Q: The target is a peptidyl-prolyl cis-trans isomerase from Pseudomonadota, an enzyme family that helps proteins fold by flipping the peptide bond before proline. The binder is a 64-residue minibinder.
Target sequence: MKFSRRQALAMVAAVSLSGMLQLAQAADAPQVLLKTSMGDIVLELNQEKAPKSVENFVQYVKSGQYNGTIFHRVIDGFMIQGGGFDKDMKEKATRAPIQNEAANGLKNDIYTIAMARTSAPHSATAQFFINTANNSMLNYPSRDGWGYAVFGKVIKGSEVVDKIKNVSTGNRGGHQNVPTTPVIIESATVIN
Starting binder sequence: MEIDDFTEEELEELEEYLRQMYLWFLMMKFNTTDPEEKKELQKEAEEIMKKYKEVREKLKKKRQ

Predicted complex (target, then binder):
Amino acid sequence: MKFSRRQALAMVAAVSLSGMLQLAQAADAPQVLLKTSMGDIVLELNQEKAPKSVENFVQYVKSGQYNGTIFHRVIDGFMIQGGGFDKDMKEKATRAPIQNEAANGLKNDIYTIAMARTSAPHSATAQFFINTANNSMLNYPSRDGWGYAVFGKVIKGSEVVDKIKNVSTGNRGGHQNVPTTPVIIESATVIN
Amino acid sequence: MEIDDFTEEELEELEEYLRQMYLWFLMMKFNTTDPEEKKELQKEAEEIMKKYKEVREKLKKKRQ
């Protein structure tokens, strides 16, 4: 069979593109272990689709920001939110906010992790939530034109998330839906 | 159109829509720092919850 120059260049380009795609697919997504007072949760972070959110979250993990924080808001059938307050409901200082990456195509499906924020779209800092239902109303563009940026998912310990979502809650320190027994993030560590 | 005329399927769709609306306003309320915005979001959430409960009661009756 005789190959034209065009066919040979197309085969080289196809191999190079496939190799680049394989390297991108083979690159390990960051994994974070949350050791909680109710068990362990392992997160896989989508650095490809949410690079700023993942970088931000990993920096907080590595600096020990999440150690001793709680899941301070728990709503069964919705989500569990944490990373902003200690067990005494004292807010921890944060770095500058990040750009909202909610337009990344990732959905607020059950067991995904997303950045919490104020009504300002680019206001996320340390707080995050784990979806305990398919929360499609939070997906970009949502009702506010922005939505909530998913940046990863639970790959181990979804049963721990299910236990946390069911805890008794009440009002504490001007916040609603606060676990009556603190659910503590004892440590957060990058494990790969 | 009155909700008494809705089919079970239409009521199920409305129930889910209202649930999602409620949770969206709740999420915004939790994370706003402006007290007047928080108050308005609370009022919206309460109005939606009232409609949601009405739809759930209609569904309960249709399923009996």
What does the binding site look like, and how does the starting binder sit on it?

A: The structures and the outcomes discussed here are all computed; nobody has measured the binding. The site mixes greasy and polar surface. The target's I75, F78, M79 and F129 lie on strands, next to its charged R73. Around them are M137 and S136 on a helix, and loops carrying N134, N135, S142, R143, Y148 and Q176. The binder covers this mostly with its first helix. Its L23 and M27 meet F78, its W24 lies against M137 and R143 and hydrogen-bonds to S142, its Q20 hydrogen-bonds to S136, and its F30 covers R73, I75 and Q176.

Q: With the start as the parent sequence, what happens with Y22R + F30E, both on the first helix?

A: The double mutant is expected to be a much weaker binder, so the parent sequence stays. The binder's Y22 has no steady contact with the target, and neither does R22. F30 is an aromatic side chain resting on the target's R73, I75 and Q176; E30 keeps only R73. A small, charged side chain probably covers I75 less well, but the pair doesn't show which mutation does the harm.

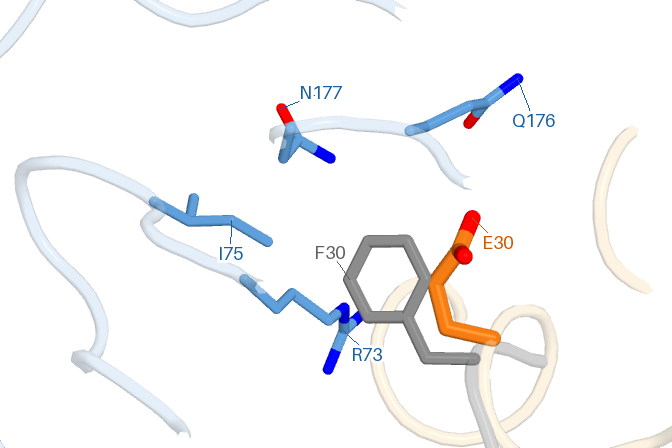
F30E on the binder, with the old side chain in gray, the new one in orange and the target's R73, I75, Q176 and N177 in blue. Only one of the repeated predictions is pictured each time, with dashes for its possible hydrogen bonds; only those that persist from model to model count as bonds in the text.

Q: The next step is R19S + M28T. How does it fare?

A: It comes out behind in the prediction, and neither mutation is kept. The binder's R19 only grazes the target's G77, and S19 loses even that. T28 stays against the target's S119, as M28 did, and adds a hydrogen bond to Y148. The contacts don't explain the loss: the one clear change at the interface is a gain.

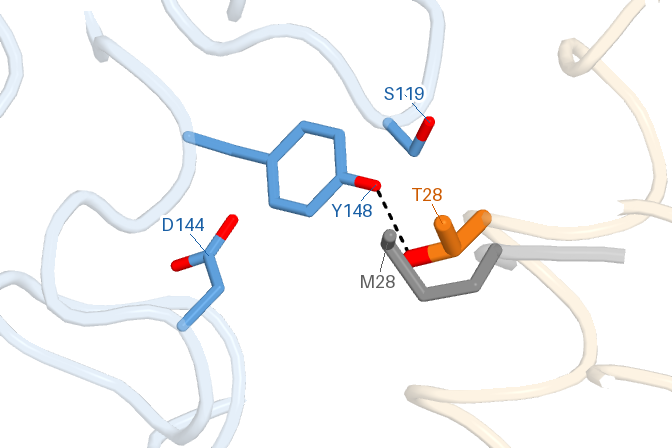
M28T on the binder, near the target's S119, D144 and Y148.

Q: And Y17W + R19T?

A: This one is predicted to be neutral, so the parent sequence is unchanged. The binder's Y17 brushes the target's R143 and its R19 brushes G77; W17 and T19 hold neither. Contacts that slight probably contribute little in this parent. Since losing R19 costs nothing visible here, M28T becomes the likelier weak point of the previous step, though no variant tests it alone.

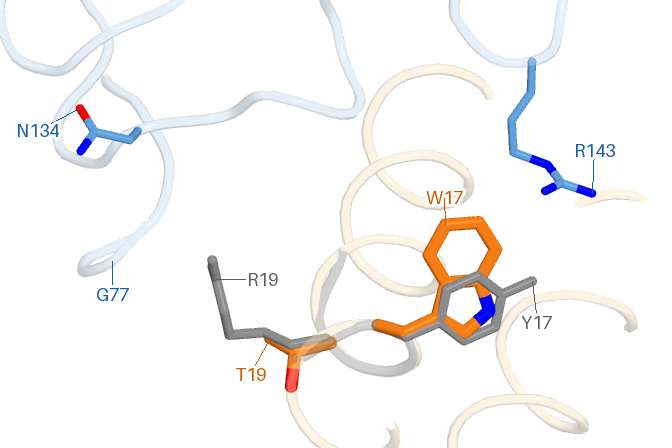
Y17W and R19T on the binder, with the target's G77, N134 and R143.

Q: What about L23G + E44K, the first facing the target and the second on the binder's other helix?

A: The pair is expected to be a stronger binder, and both mutations carry forward into a new parent sequence. L23 lies against the target's F78 and M137, and G23 only skims them, so direct contact is lost. E44 touches nothing before or after. The gains are nearby: the binder's R19 now hydrogen-bonds to N135 and to the backbone of N134, and L26 reaches I75. Against that, W24 loses its hydrogen bond to S142, M27 leaves M79 and M28 leaves S119. One reading is that removing a bulky side chain lets its neighbours settle differently, but E44K is not ruled out as a contributor.

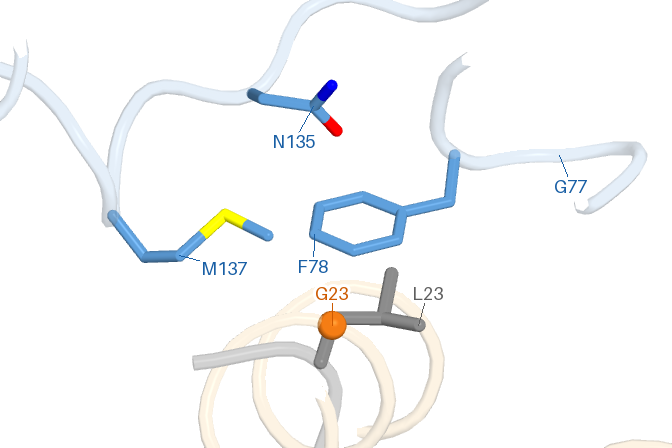
L23G on the binder, with the target's G77, F78, N135 and M137.

Q: From that new parent sequence, what do R19L + Y22I do?

A: They are predicted to be strongly deleterious, and the parent sequence stands. R19 now hydrogen-bonds to the backbone of the target's G77 and N134 and to N135. Leucine has no polar group to replace those bonds, which probably hurts. The model doesn't place the variant reliably, so its new contacts can't be read. Y22 touches nothing steadily in the parent, yet its share of the damage remains open.

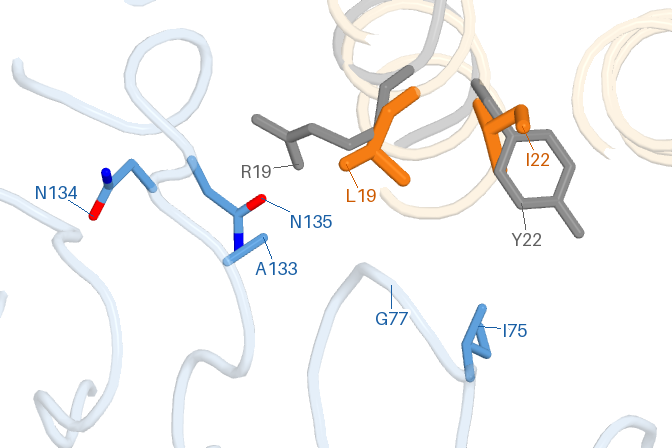
R19L and Y22I on the binder, with the target's I75, G77, A133, N134 and N135.

Q: Next comes M21L + N31G. Is it kept?

A: Yes: it comes out ahead in the prediction, and both mutations join the parent sequence. The binder's M21 lies on the target's R143; L21 covers R143 and M137. N31 sits against T118 and S119 and hydrogen-bonds to Y148. G31 gives that up for a backbone-to-backbone hydrogen bond with S119. Elsewhere Y17 now meets M137 and Q20 meets N135, while M27 loses L138. The wider greasy contact from L21 plausibly helps, but the two mutations are not separated.

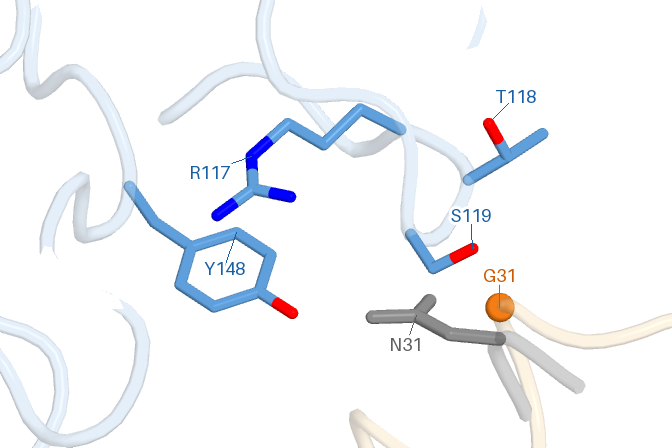
N31G on the binder, with the target's R117, T118, S119 and Y148.

Q: Now Q20D + F30K, on the updated parent sequence?

A: A much weaker binder is expected, so neither mutation is retained. Q20 lies against the target's N135, S136 and M137, and hydrogen-bonds to S136 and to the backbone of both S136 and M137. F30 rests on R73 and I75. Aspartate is shorter and negatively charged, so it probably can't replace glutamine's contacts, while K30 brings a positive charge close to R73. The variant has no dependable modelled placement, and the blame can't be divided.

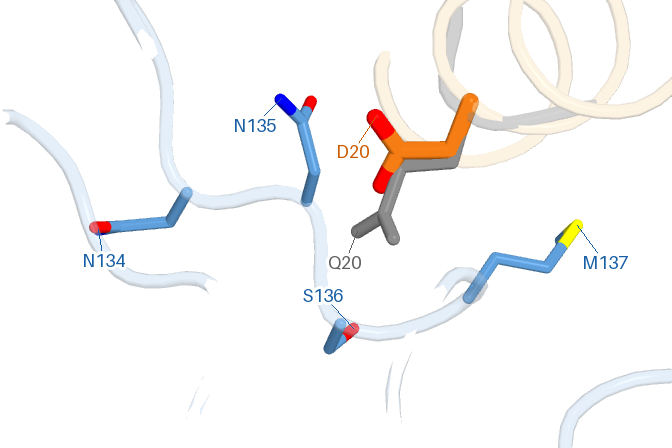
Q20D laid onto the pose of the earlier design, with the target's N134, N135, S136 and M137.

Q: What if position 30 becomes acidic instead, with F30E + I48A?

A: The prediction barely moves: the change is neutral, and the parent sequence stays. E30 loses I75 but keeps R73 and forms a salt bridge with it, and that opposite charge may offset the lost greasy contact. I48 has no steady contact, and nor does A48. Around them, W24 gains L138, the backbone of L26 hydrogen-bonds to R73, and L21 loses R143. F30E also appears in the poor first step, so its effect seems to depend on its partner or on the parent.

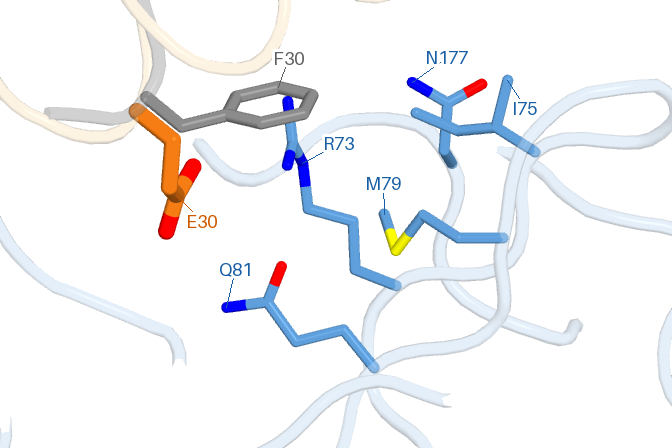
F30E on the binder, with the target's R73, I75, M79, Q81 and N177.

Q: How does W24Y + K29E turn out?

A: It is predicted to be deleterious, and the parent sequence is kept. The binder's W24 lies on the target's M137 and R143 and hydrogen-bonds to S142; Y24 keeps the first two and loses the bond. K29 gives up its hydrogen bond to Q176, and E29 forms a salt bridge with R73 instead. F30 shifts from I75 to Q81, and the backbone of L26 bonds to R73. With gains and losses on both sides, the contacts don't settle which mutation costs more.

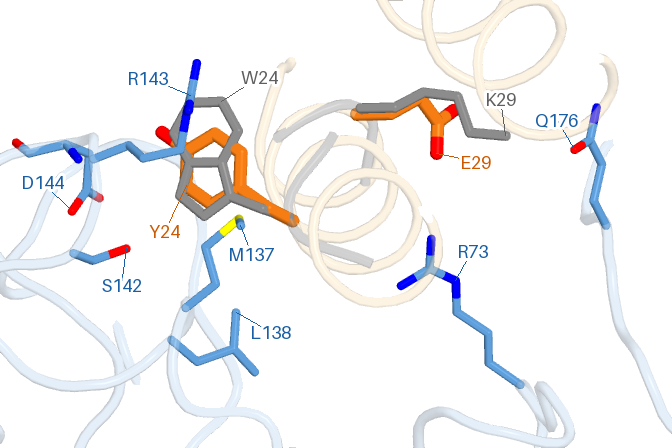
W24Y and K29E on the binder, with the target's R73, M137, L138, S142, R143, D144 and Q176.

Q: And W24Y with K58E, far from the interface?

A: No real change is expected, so the parent sequence remains. Y24 still covers the target's M137 and R143, and swaps the hydrogen bond to S142 for one to the backbone of D144. Position 58 has no steady contact with either residue. Tyrosine is also aromatic and can hydrogen-bond, which probably makes it a fair stand-in.

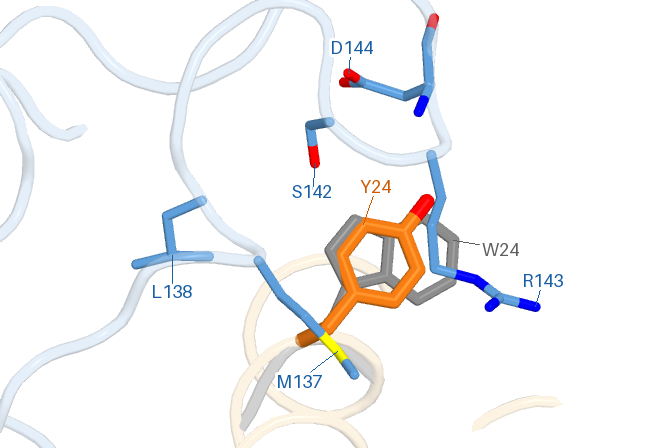
W24Y on the binder in the K58E pairing, with the target's M137, L138, S142, R143 and D144.

Q: W24Y again, this time with F6M in the binder's loop?

A: Again the prediction is neutral, and nothing is carried forward. F6 and M6 both lack steady contact. Here Y24 keeps M137 and R143 but has no hydrogen bond in place of the one to S142. That suggests the aromatic contact matters more than the bond. It also makes K29E the likelier source of the loss when it was paired with W24Y.

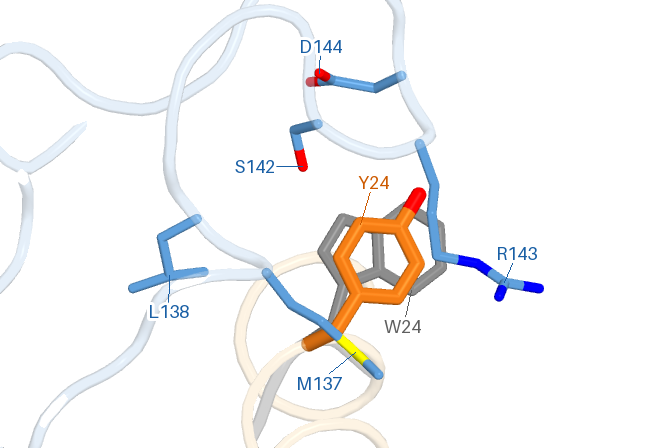
W24Y on the binder in the F6M pairing, with the target's M137, L138, S142, R143 and D144.

Q: Then W24Y + F30R?

A: This pair falls far behind in the prediction, and the parent sequence holds. No reliable placement emerges, so the new contacts are unknown. In the parent, F30 covers the target's R73 and I75. Arginine would put a positive charge beside another one, a likely source of repulsion. Because W24Y is neutral with two other partners, suspicion falls on F30R, though the two could also clash as a combination.

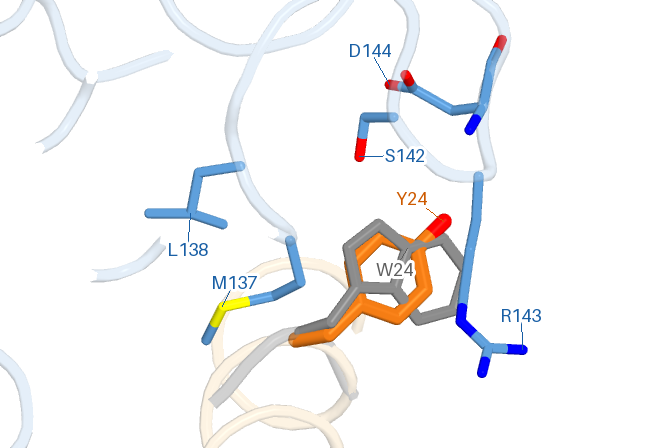
W24Y on the binder in the F30R pairing, with the target's M137, L138, S142, R143 and D144.

Q: What do E16L + Q20G do?

A: They are expected to make a much weaker binder, and the parent sequence stays. G20 has no side chain to hydrogen-bond with the target's S136 or with the backbone of S136 and M137, and only a faint touch on M137 survives. E16 loses a slight contact with N134. The binder's Y17 and L21 also come away from M137. Losing the glutamine side chain is the most visible change, but E16L may add to the harm.

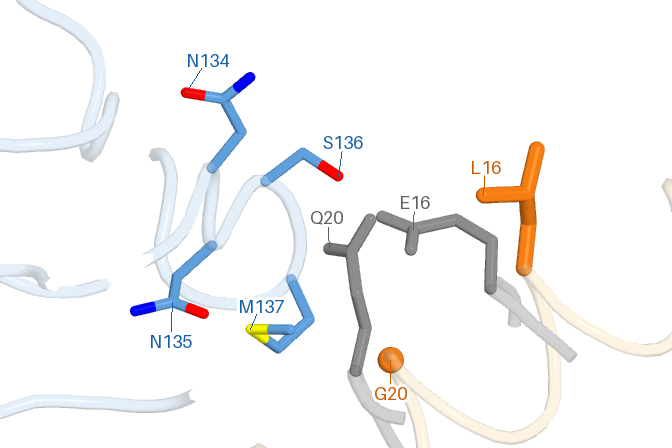
E16L and Q20G on the binder, with the target's N134, N135, S136 and M137.

Q: Does Q20G look any different alongside F25Y?

A: It is still predicted to be deleterious, though less severely than with E16L, and it is not kept. The same Q20 contacts vanish. F25 grazes the target's R143, and so does Y25. L26 gains contact with F78, which evidently doesn't make up the difference. Two poor results with different partners point towards the loss of Q20.

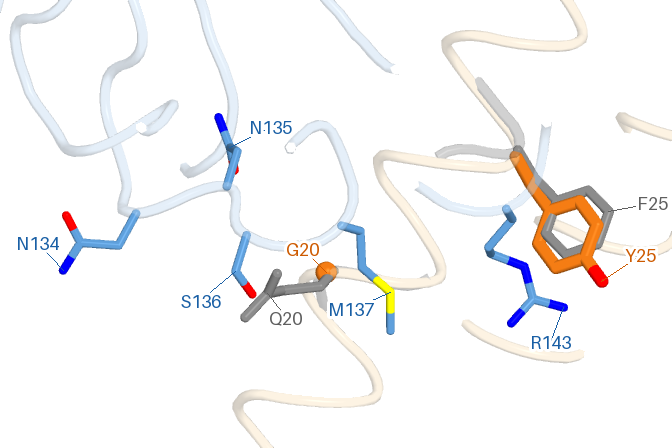
Q20G and F25Y on the binder, with the target's N134, N135, S136, M137 and R143.

Q: Next, E16D + R19Y?

A: The prediction is strongly unfavourable, so the parent sequence is unchanged. R19 loses its hydrogen bonds to N135 and to the backbone of G77 and N134. Y19 lies on G77 and bonds to the backbone of D76 instead. D16 loses the faint touch on N134. Q20 gains a bond to the backbone of N134 but leaves N135, and Y17 and L21 leave M137. Tyrosine, uncharged and differently shaped, probably can't cover for arginine here.

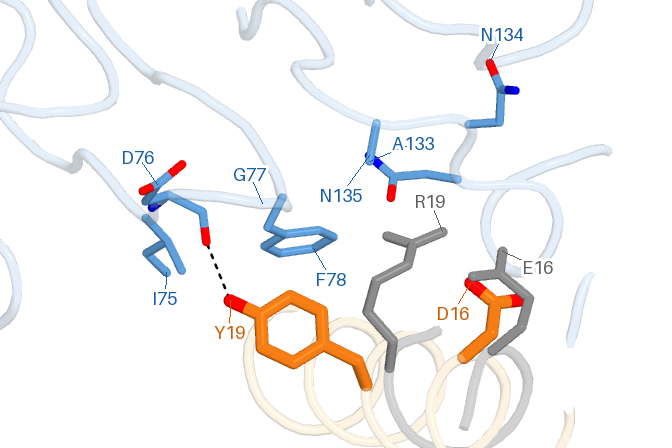
E16D and R19Y on the binder, with the target's I75, D76, G77, F78, A133, N134 and N135.

Q: And R19L + L21V?

A: A far weaker binder is expected, and neither mutation is adopted. L19 has none of arginine's hydrogen bonds and only skims the target's G77. V21, smaller than leucine, loses M137 and just grazes R143. Q20 also loses N135 and its bonds to the backbone of S136 and M137. Both mutations remove contacts, so the cost can't be split between them.

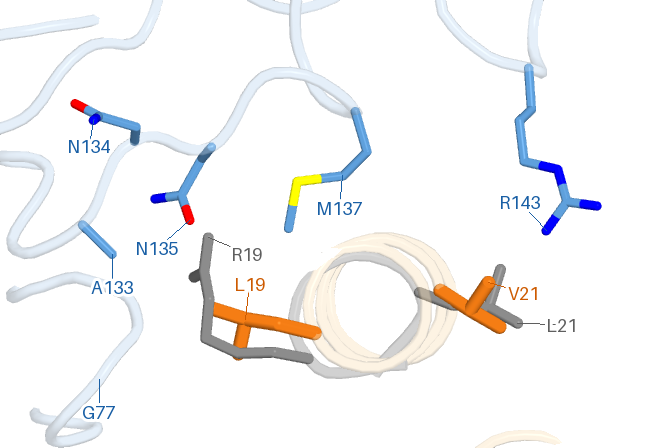
R19L and L21V on the binder, with the target's G77, A133, N134, N135, M137 and R143.

Q: Which sequence is the overall best, then?

A: It is the parent sequence carrying L23G + E44K + M21L + N31G, predicted to be a far stronger binder than the start.
Final binder sequence: MEIDDFTEEELEELEEYLRQLYGWFLMMKFGTTDPEEKKELQKKAEEIMKKYKEVREKLKKKRQ

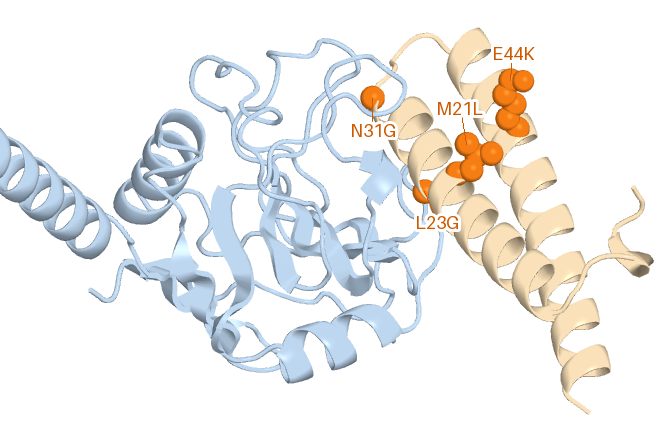
The whole final complex, with the target in pale blue, the binder in pale orange and the side chains that differ from the start as orange spheres.

Q: What does this target want from a binder, as far as the predictions show?

A: They favor a first helix that pairs polar side chains with greasy ones. At position 20, glutamine suits the target's S136 and M137; aspartate and glycine appear only in weaker pairs. At position 19, a long, charged arginine suits G77, N134 and N135. Leucine and tyrosine there come only with large predicted losses, although threonine was harmless before those hydrogen bonds formed.

Position 24 needs an aromatic side chain over M137 and R143, and tyrosine serves about as well as tryptophan. Position 21 favors leucine, with valine looking too small, though both were tested only in pairs. Position 30, beside R73 and I75, suits phenylalanine. Glutamate can be tolerated there in the later parent, while lysine and arginine are best avoided next to R73.

Glycine at 23 and 31 belongs to improved pairs, so filling every gap with bulk isn't always favored. Keeping K29 and M28 looks prudent, on thinner evidence. Y22 is a caution: it has no steady contact, yet both pairs that change it fare badly, and the contacts don't say why. Positions 6, 48 and 58, away from the target, seem to matter little in the pairs tried.